Q: The target is the head-tail adaptor protein from Erysipelotrichaceae: MEGEVPVRYDTRVELIHQEPGAYDPLTGNYADAVEVSKTVWADVTDTGLQEKALIGGKAGEDSRTVRLQQKPDFQFEKVCIDGKLYQIDTVRRYRIRETLYVSRVST

The starting nanobody, numbered sequentially, is: QVQLVESGGGLVQPGGSLRLSCAASGFTLRNYIMSWVRQAPGEGFEWVSSISGLGNTRDGDSAKGRFTTSRDDAKNTLYLQMSNLQPEDTGVYYCATGDGFLFDGEYDSWGQGTQVTVSS

Co-folded model of the target and the binder:
Amino acid sequence: MEGEVPVRYDTRVELIHQEPGAYDPLTGNYADAVEVSKTVWADVTDTGLQEKALIGGKAGEDSRTVRLQQKPDFQFEKVCIDGKLYQIDTVRRYRIRETLYVSRVST
Amino acid sequence: QVQLVESGGGLVQPGGSLRLSCAASGFTLRNYIMSWVRQAPGEGFEWVSSISGLGNTRDGDSAKGRFTTSRDDAKNTLYLQMSNLQPEDTGVYYCATGDGFLFDGEYDSWGQGTQVTVSS
């Protein structure tokens, strides 16, 4: 990154939680999984190659750094940014803030 | 409530080995960057090592070649395997959420620490 750019929390992202469907012993089947989400404002940038190497990410991978102004009180496993689905690779937790390092999931 | 509890410290002779554990409760370690930090008597905190959510590690200069950080997400536990311990490794060892390799040195939660003493 050339020089420091101020963090701007101007991107809407969806924090996505999936719960497995309940088992129905009468049918022997599981109900469909339930997906719930919460939209938050975040700062989103491309994850640099040096950061990818440190966390174990792959070069050439579509990776994002998602900075949250507050630690979420919402359980989530995936993030949606501009209609694209990302999985969480690693999380850096600060005292008030949280940073998510995420990578693209094939749809 | 986030809690981190270190254990496994003790008294060892120079050249000895110890395995430290950090049991986490109130949250899942799984994706979090975790670090080991130590403090020698009368000194400040020194970053020892960090491990990413993907399992990649980075070691401080004092730890390279001698210490190995690992995690067992099923047991929600962080480990530090220390070998070839020397008297300068004496101190209190803490596990913490956060890292020292992404520049700001900010840690969110700390354990109580476990004492490591290396002397003959």

A: All structures and binding outcomes here are predicted, not measured.

Q: What does I33T/G53A do?

A: The mutant is a far poorer predicted binder, with no reliable pose. Originally, CDR1's Ile33 rests against target Thr90 and Arg92, and the backbone of CDR2's Gly53 hydrogen-bonds to Thr90. Even a methyl group might crowd that close approach, but either edit could be responsible.

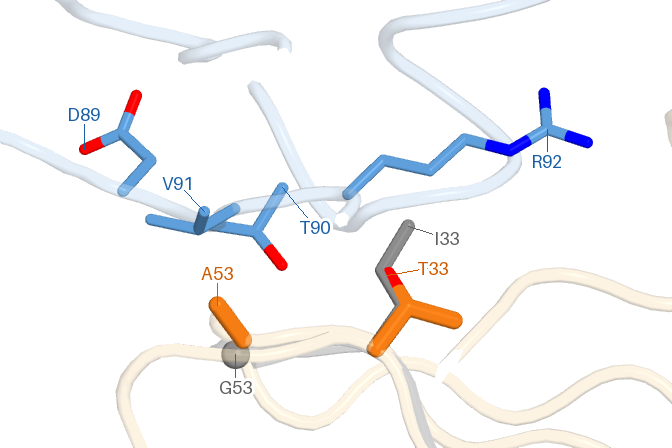
I33T/G53A on the earlier pose near target Thr90 and Arg92, with old side chains gray, new ones orange and target residues blue. Each close-up shows one of several predicted models, with close polar atoms joined by dashes; the text counts only contacts that most of the models share.

Q: And Y32L/L54F?

A: It ranks far lower and cannot be placed confidently. Binder Tyr32 normally lies against target Val91 and Arg93, hydrogen-bonding to the latter, while binder Leu54 meets target Ile55, Gly56 and Asp89. Losing one ring or adding the other may spoil the fit.

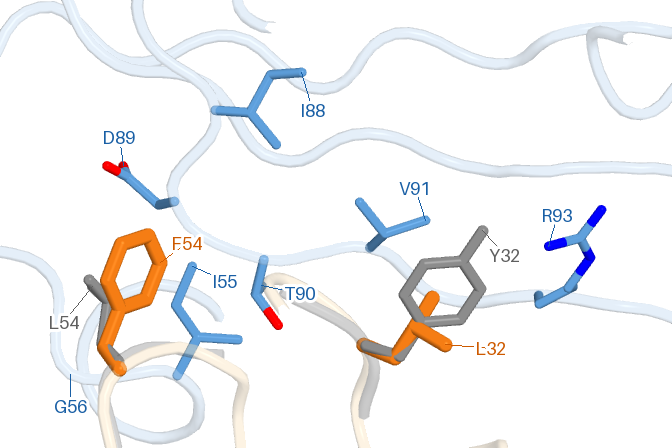
Y32L/L54F on the earlier pose, near target Ile55, Asp89, Val91 and Arg93.

Q: What about I33A alone?

A: Predicted binding is essentially unchanged, and the starting design stays. Alanine gives up the packing on target Thr90 and Arg92 but keeps the backbone hydrogen bond with Val91, suggesting that the main chain matters more here.

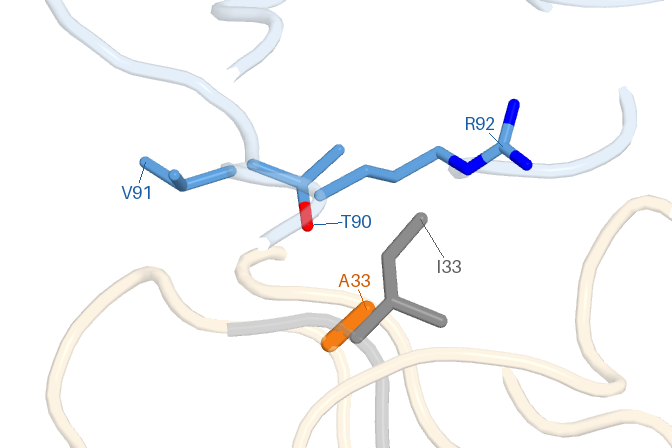
I33A beside target Thr90, Val91 and Arg92.

Q: How does N31Y/G53I fare?

A: It is predicted to bind far worse, and no dependable pose emerges. Binder Asn31 and Gly53 both hydrogen-bond to target Thr90 through their backbones. Isoleucine may not fit where glycine sat, though the tyrosine's effect cannot be separated.

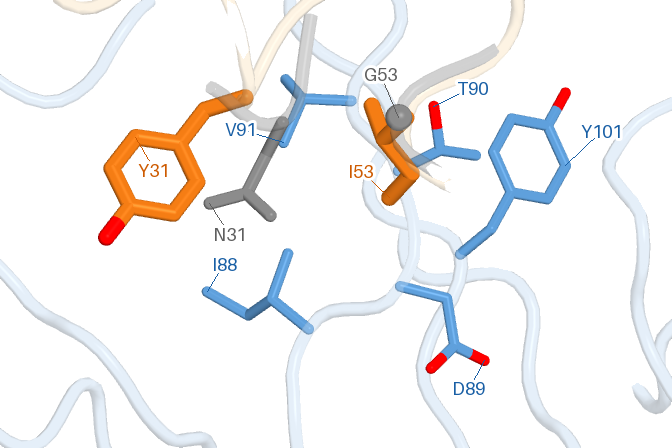
N31Y/G53I on the earlier pose, near target Ile88, Asp89 and Thr90.

Q: What happens with S52T/D99N?

A: It ranks higher and becomes the best design so far. In CDR2, Thr52 keeps serine's contacts with target Ile55, including a hydrogen bond to its backbone, and also reaches Thr90. In CDR3, neutral Asn99 loses the salt bridge to target Arg92. The added packing may outweigh that loss, but neither edit is isolated.

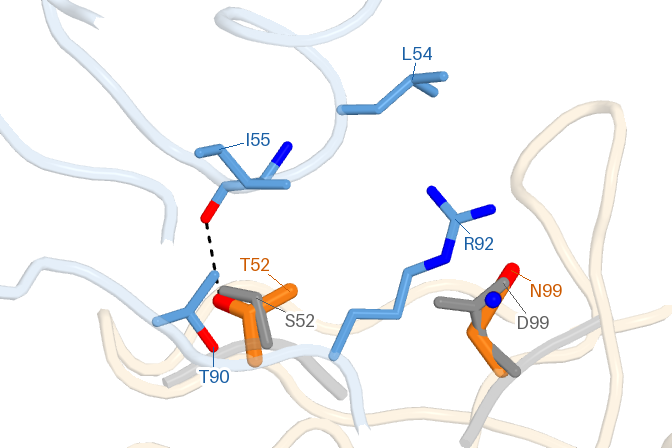
S52T/D99N near target Ile55, Thr90 and Arg92.

Q: And N31Y/N99D on top of that?

A: Predicted binding is improved, and both edits carry forward. Binder Tyr31 keeps the backbone bonds to target Thr90 and Val91 and lays its ring on Ile88. Binder Asp99 restores the bridge to target Arg92, though binder Leu102 stops packing there. Either edit could help, and tyrosine's acceptance makes G53I the likelier problem earlier.

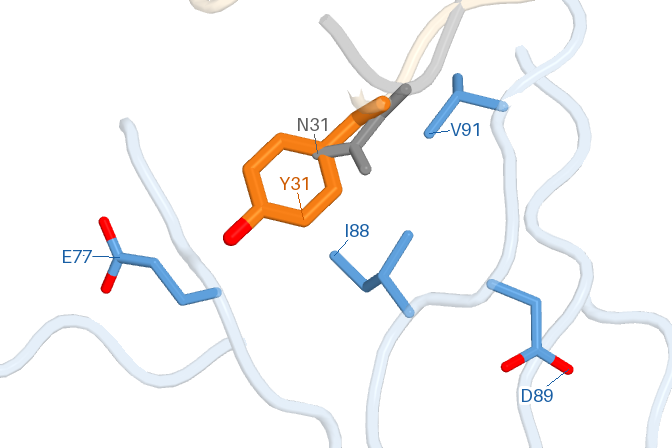
N31Y near target Glu77, Ile88 and Val91.

Q: What about Y107R/D108F in CDR3?

A: It underperforms badly in silico, and the pose moves. Binder position 107 has no stable target contact either way. Binder Asp108 had paired with target Lys71 and packed on Arg93 and Tyr94, and phenylalanine holds none of these. Removing an acid and adding a base plausibly suits this positive patch poorly.

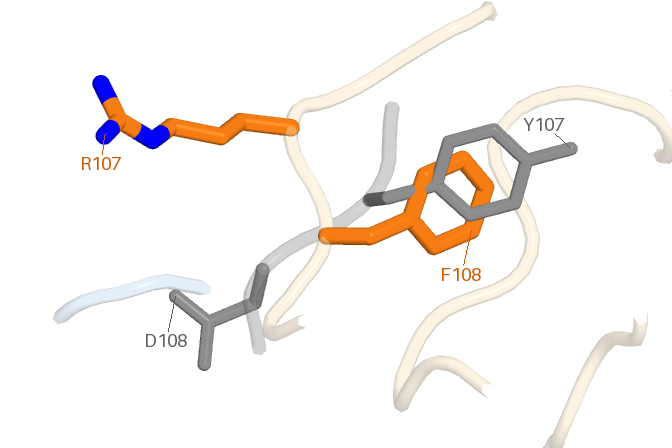
Y107R/D108F, with the old binder laid onto the new pose.

Q: How does R58S/F103E compare?

A: It is a better predicted binder and becomes the best design so far. Binder Arg58 only grazed target Leu54, while binder Phe103 packed on target Arg92 and Tyr101. Neither replacement makes a lasting contact, so contacts do not explain the gain. A more negative binder may suit this arginine-rich surface.

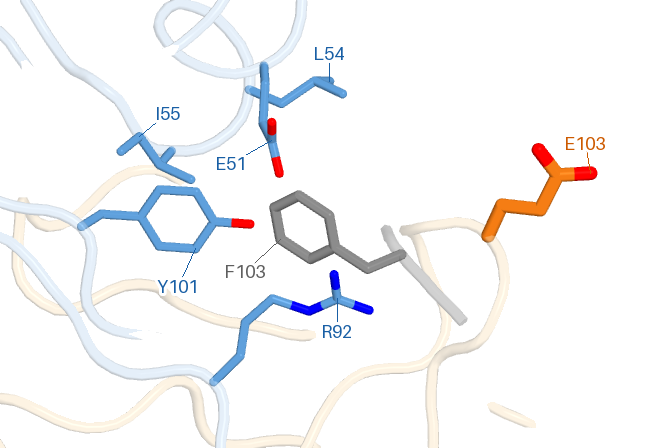
F103E near target Glu51, Arg92 and Tyr101.

Q: What does T97D do, at the base of CDR3?

A: Predicted binding is reduced, so the edit is dropped. Binder Thr97 hardly reached target Arg93, whereas aspartate forms a salt bridge with it, as binder Asp108 now does too. Meanwhile, binder Glu106 loses its hydrogen bond to the backbone of target Arg95. Extra bridges apparently need not repay a disturbance nearby.

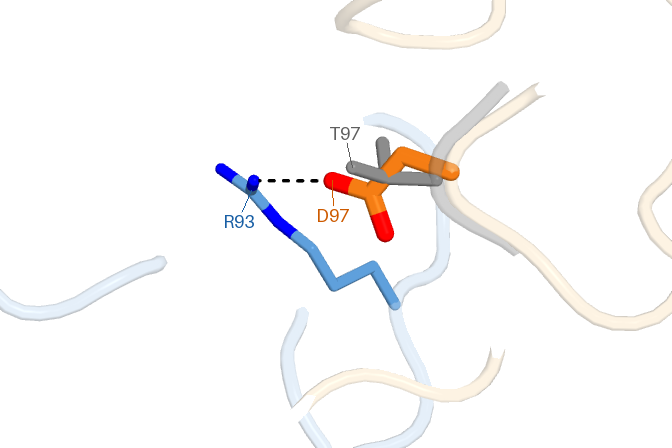
T97D beside target Arg93.

Q: And D104Y/E106I?

A: It ranks lower. Binder Tyr104 loses aspartate's faint contacts with target Arg92, Tyr94 and Arg97. Binder Ile106 still packs on Tyr94 but cannot make glutamate's hydrogen bond to the Arg95 backbone. The bridge from binder Asp108 to target Lys71 also goes, and new contacts from binder Tyr32 and Leu102 seem not to compensate.

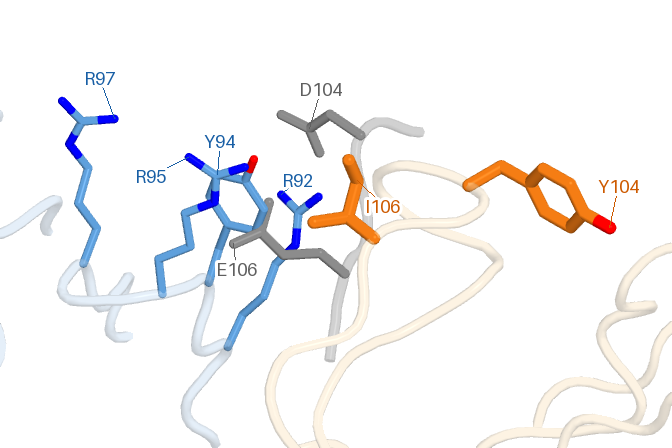
D104Y/E106I near target Arg92, Tyr94, Arg95 and Arg97.

Q: What about Y32R/N56Q?

A: It is a far poorer predicted binder, without a trustworthy pose. Arginine replaces the ring lying on target Val91 and Arg93, and could repel the latter. Glutamine lengthens binder Asn56, which had hydrogen-bonded to the backbone of target Leu54. Either could be costly.

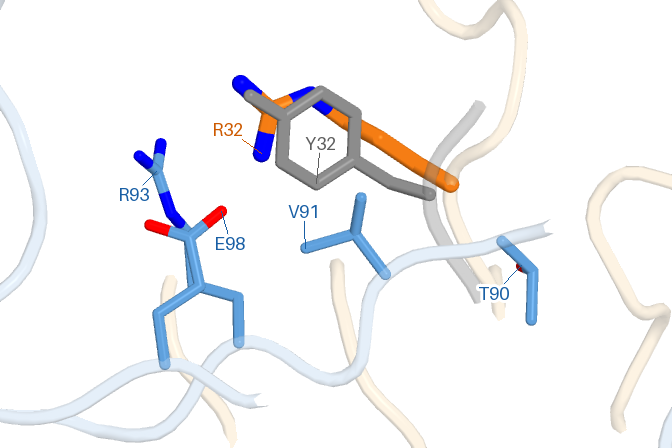
Y32R on the earlier pose, near target Val91, Arg93 and Glu98.

Q: How does T52V/G98Y fare?

A: It is predicted to bind much worse. Binder Val52 still touches target Ile55 but loses the hydrogen bond and the Thr90 contact. Binder Tyr98 finds no stable partner, where glycine had brushed target Arg93. Binder Tyr31 and Asn56 also lose hydrogen bonds. A bulky ring may distort CDR3, but the edits are not separated.

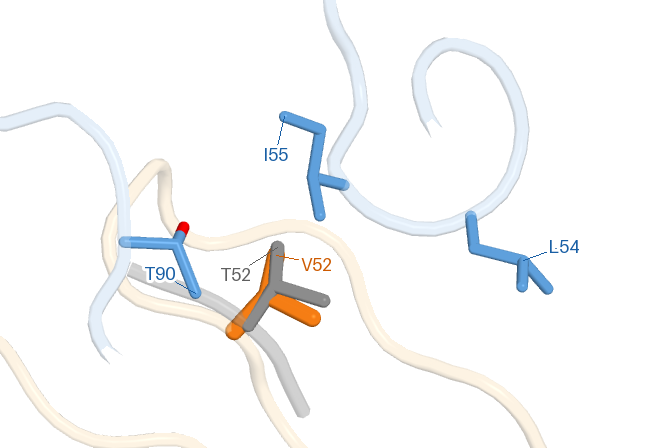
T52V near target Leu54, Ile55 and Thr90.

Q: And T52L alone?

A: It outperforms the best design so far in silico and replaces it. Leucine packs on target Ile55 without threonine's hydrogen bond, so that bond looks dispensable. Binder Tyr31 now lies against target Glu77 and Ile88, though it loses its bond to Thr90, and binder Leu54 gains a backbone hydrogen bond with target Asp89. The longer hydrophobic side chain may seat the loops better.

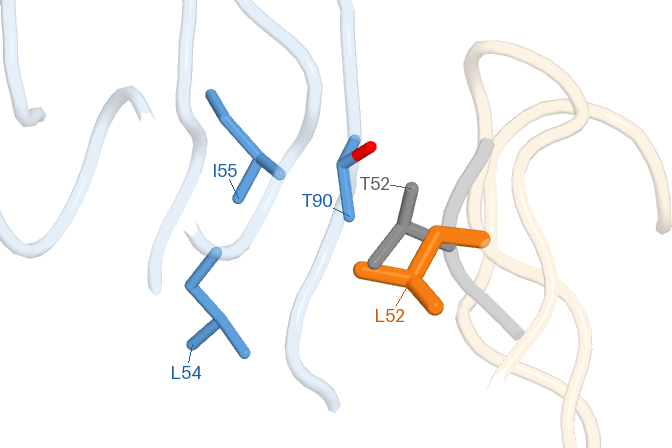
T52L near target Leu54, Ile55 and Thr90.

Q: What does N56R do?

A: It ranks about level and is not kept. The binder residue's hydrogen bond moves from the backbone of target Leu54 to that of Ala53, while binder Tyr31 and Glu103 pick up backbone bonds. This position seems tolerant, which casts more suspicion on Y32R in Y32R/N56Q.

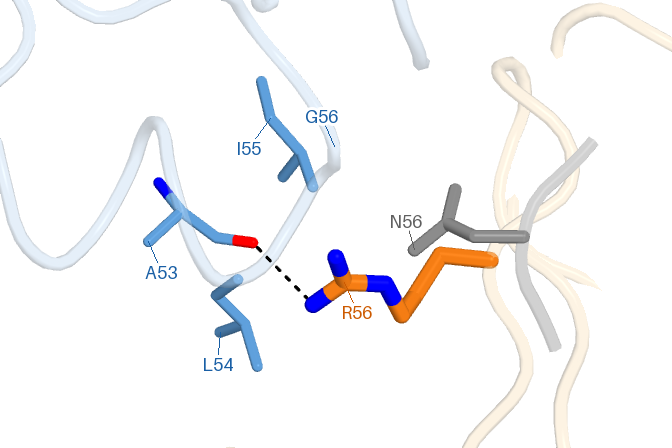
N56R near target Ala53, Leu54 and Ile55.

Q: What about Y32R/D108Y?

A: Predicted binding is sharply reduced, with no credible pose. The edits remove both the binder's ring on target Val91 and Arg93 and its acid paired with Lys71. Both changes could disfavor this basic surface, and their shares are unknown.

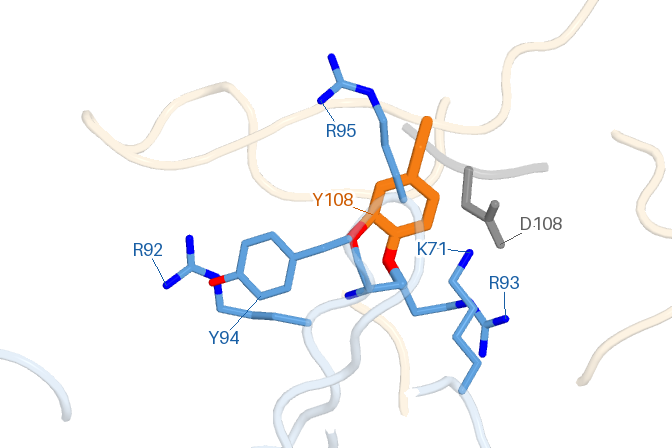
D108Y near target Lys71, Arg93, Tyr94 and Arg95.

Q: And Y32F/G53L?

A: It ranks far lower, and its placement is uncertain. Phenylalanine preserves the ring that meets target Val91 and Arg93, whereas leucine adds bulk where binder Gly53 approaches target Thr90. Crowding seems the likelier cause, though the missing hydroxyl could matter.

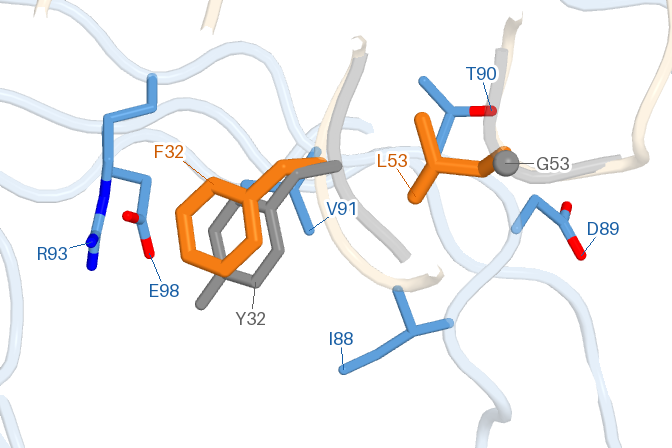
Y32F/G53L on the earlier pose, near target Thr90, Val91 and Arg93.

Q: How does Y32N/L54F compare?

A: It underperforms heavily in silico, again without a reliable pose. Asparagine offers little surface for target Val91 and Arg93, and phenylalanine may be too broad for binder Leu54's place against target Gly56 and Asp89. Neither is tested alone.

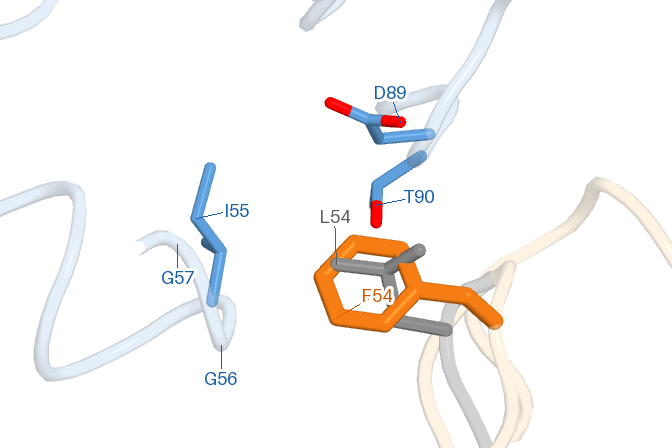
L54F near target Ile55, Gly56 and Asp89.

Q: What happens with L102V in CDR3?

A: It is predicted to bind far worse. Both leucine and valine only skim target Leu54 and Arg92, so direct contacts do not explain the drop. Binder Asp104 loses a salt bridge to Arg92, hinting that valine, branched close to the backbone, reshapes the loop.

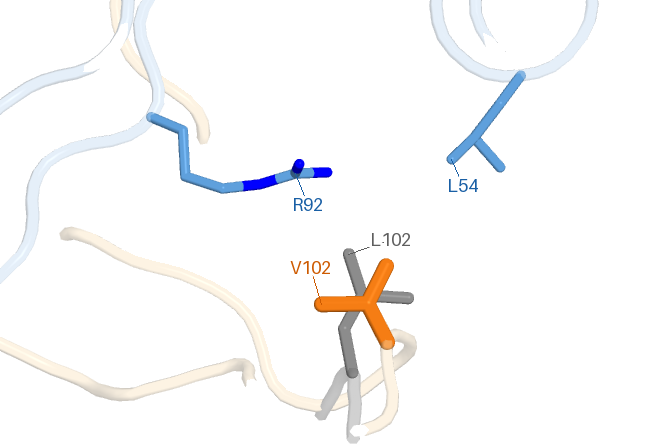
L102V near target Leu54 and Arg92.

Q: Which design is best overall?

A: The one carrying N31Y/S52L/R58S/F103E, a far better predicted binder than the start, with a confidently modelled interface: QVQLVESGGGLVQPGGSLRLSCAASGFTLRYYIMSWVRQAPGEGFEWVSSILGLGNTSDGDSAKGRFTTSRDDAKNTLYLQMSNLQPEDTGVYYCATGDGFLEDGEYDSWGQGTQVTVSS

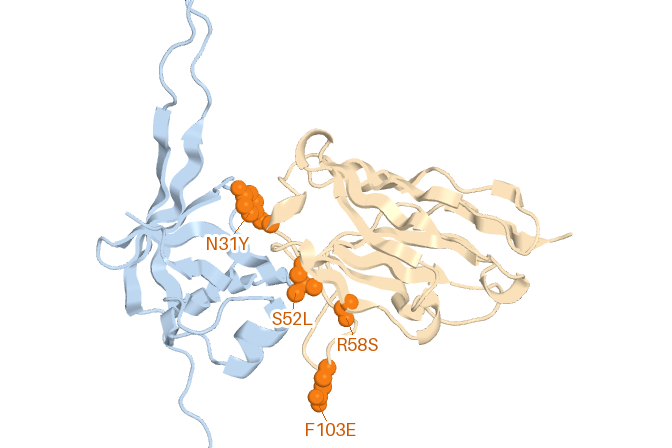
The final complex, with the target pale blue, the binder pale orange and changed side chains as orange spheres.

Q: What does this target want from a binder?

A: The predictions favor a close fit along the target strand from Ile88 to Arg93. Binder residues 31, 33, 53 and 54 make backbone hydrogen bonds there, with Tyr31 covering target Glu77 and Ile88, and Tyr32 covering Val91 and Arg93. Leucine at binder position 52 suits target Ile55, while positions 33 and 56 allow some variation.

The target's basic surface favors well-placed CDR3 acids: Asp99 and Asp104 for Arg92, Glu106 for the Arg95 backbone, and Asp108 for Lys71. Binder Ser58 and Glu103 are favored as a pair, without steady contacts.

The predictions disfavor aspartate at binder position 97 and valine at 102. They also caution against enlarging binder Gly53, Leu54 or Gly98, replacing Tyr32, or trading CDR3 acids for hydrophobic residues, although that evidence comes only from paired edits.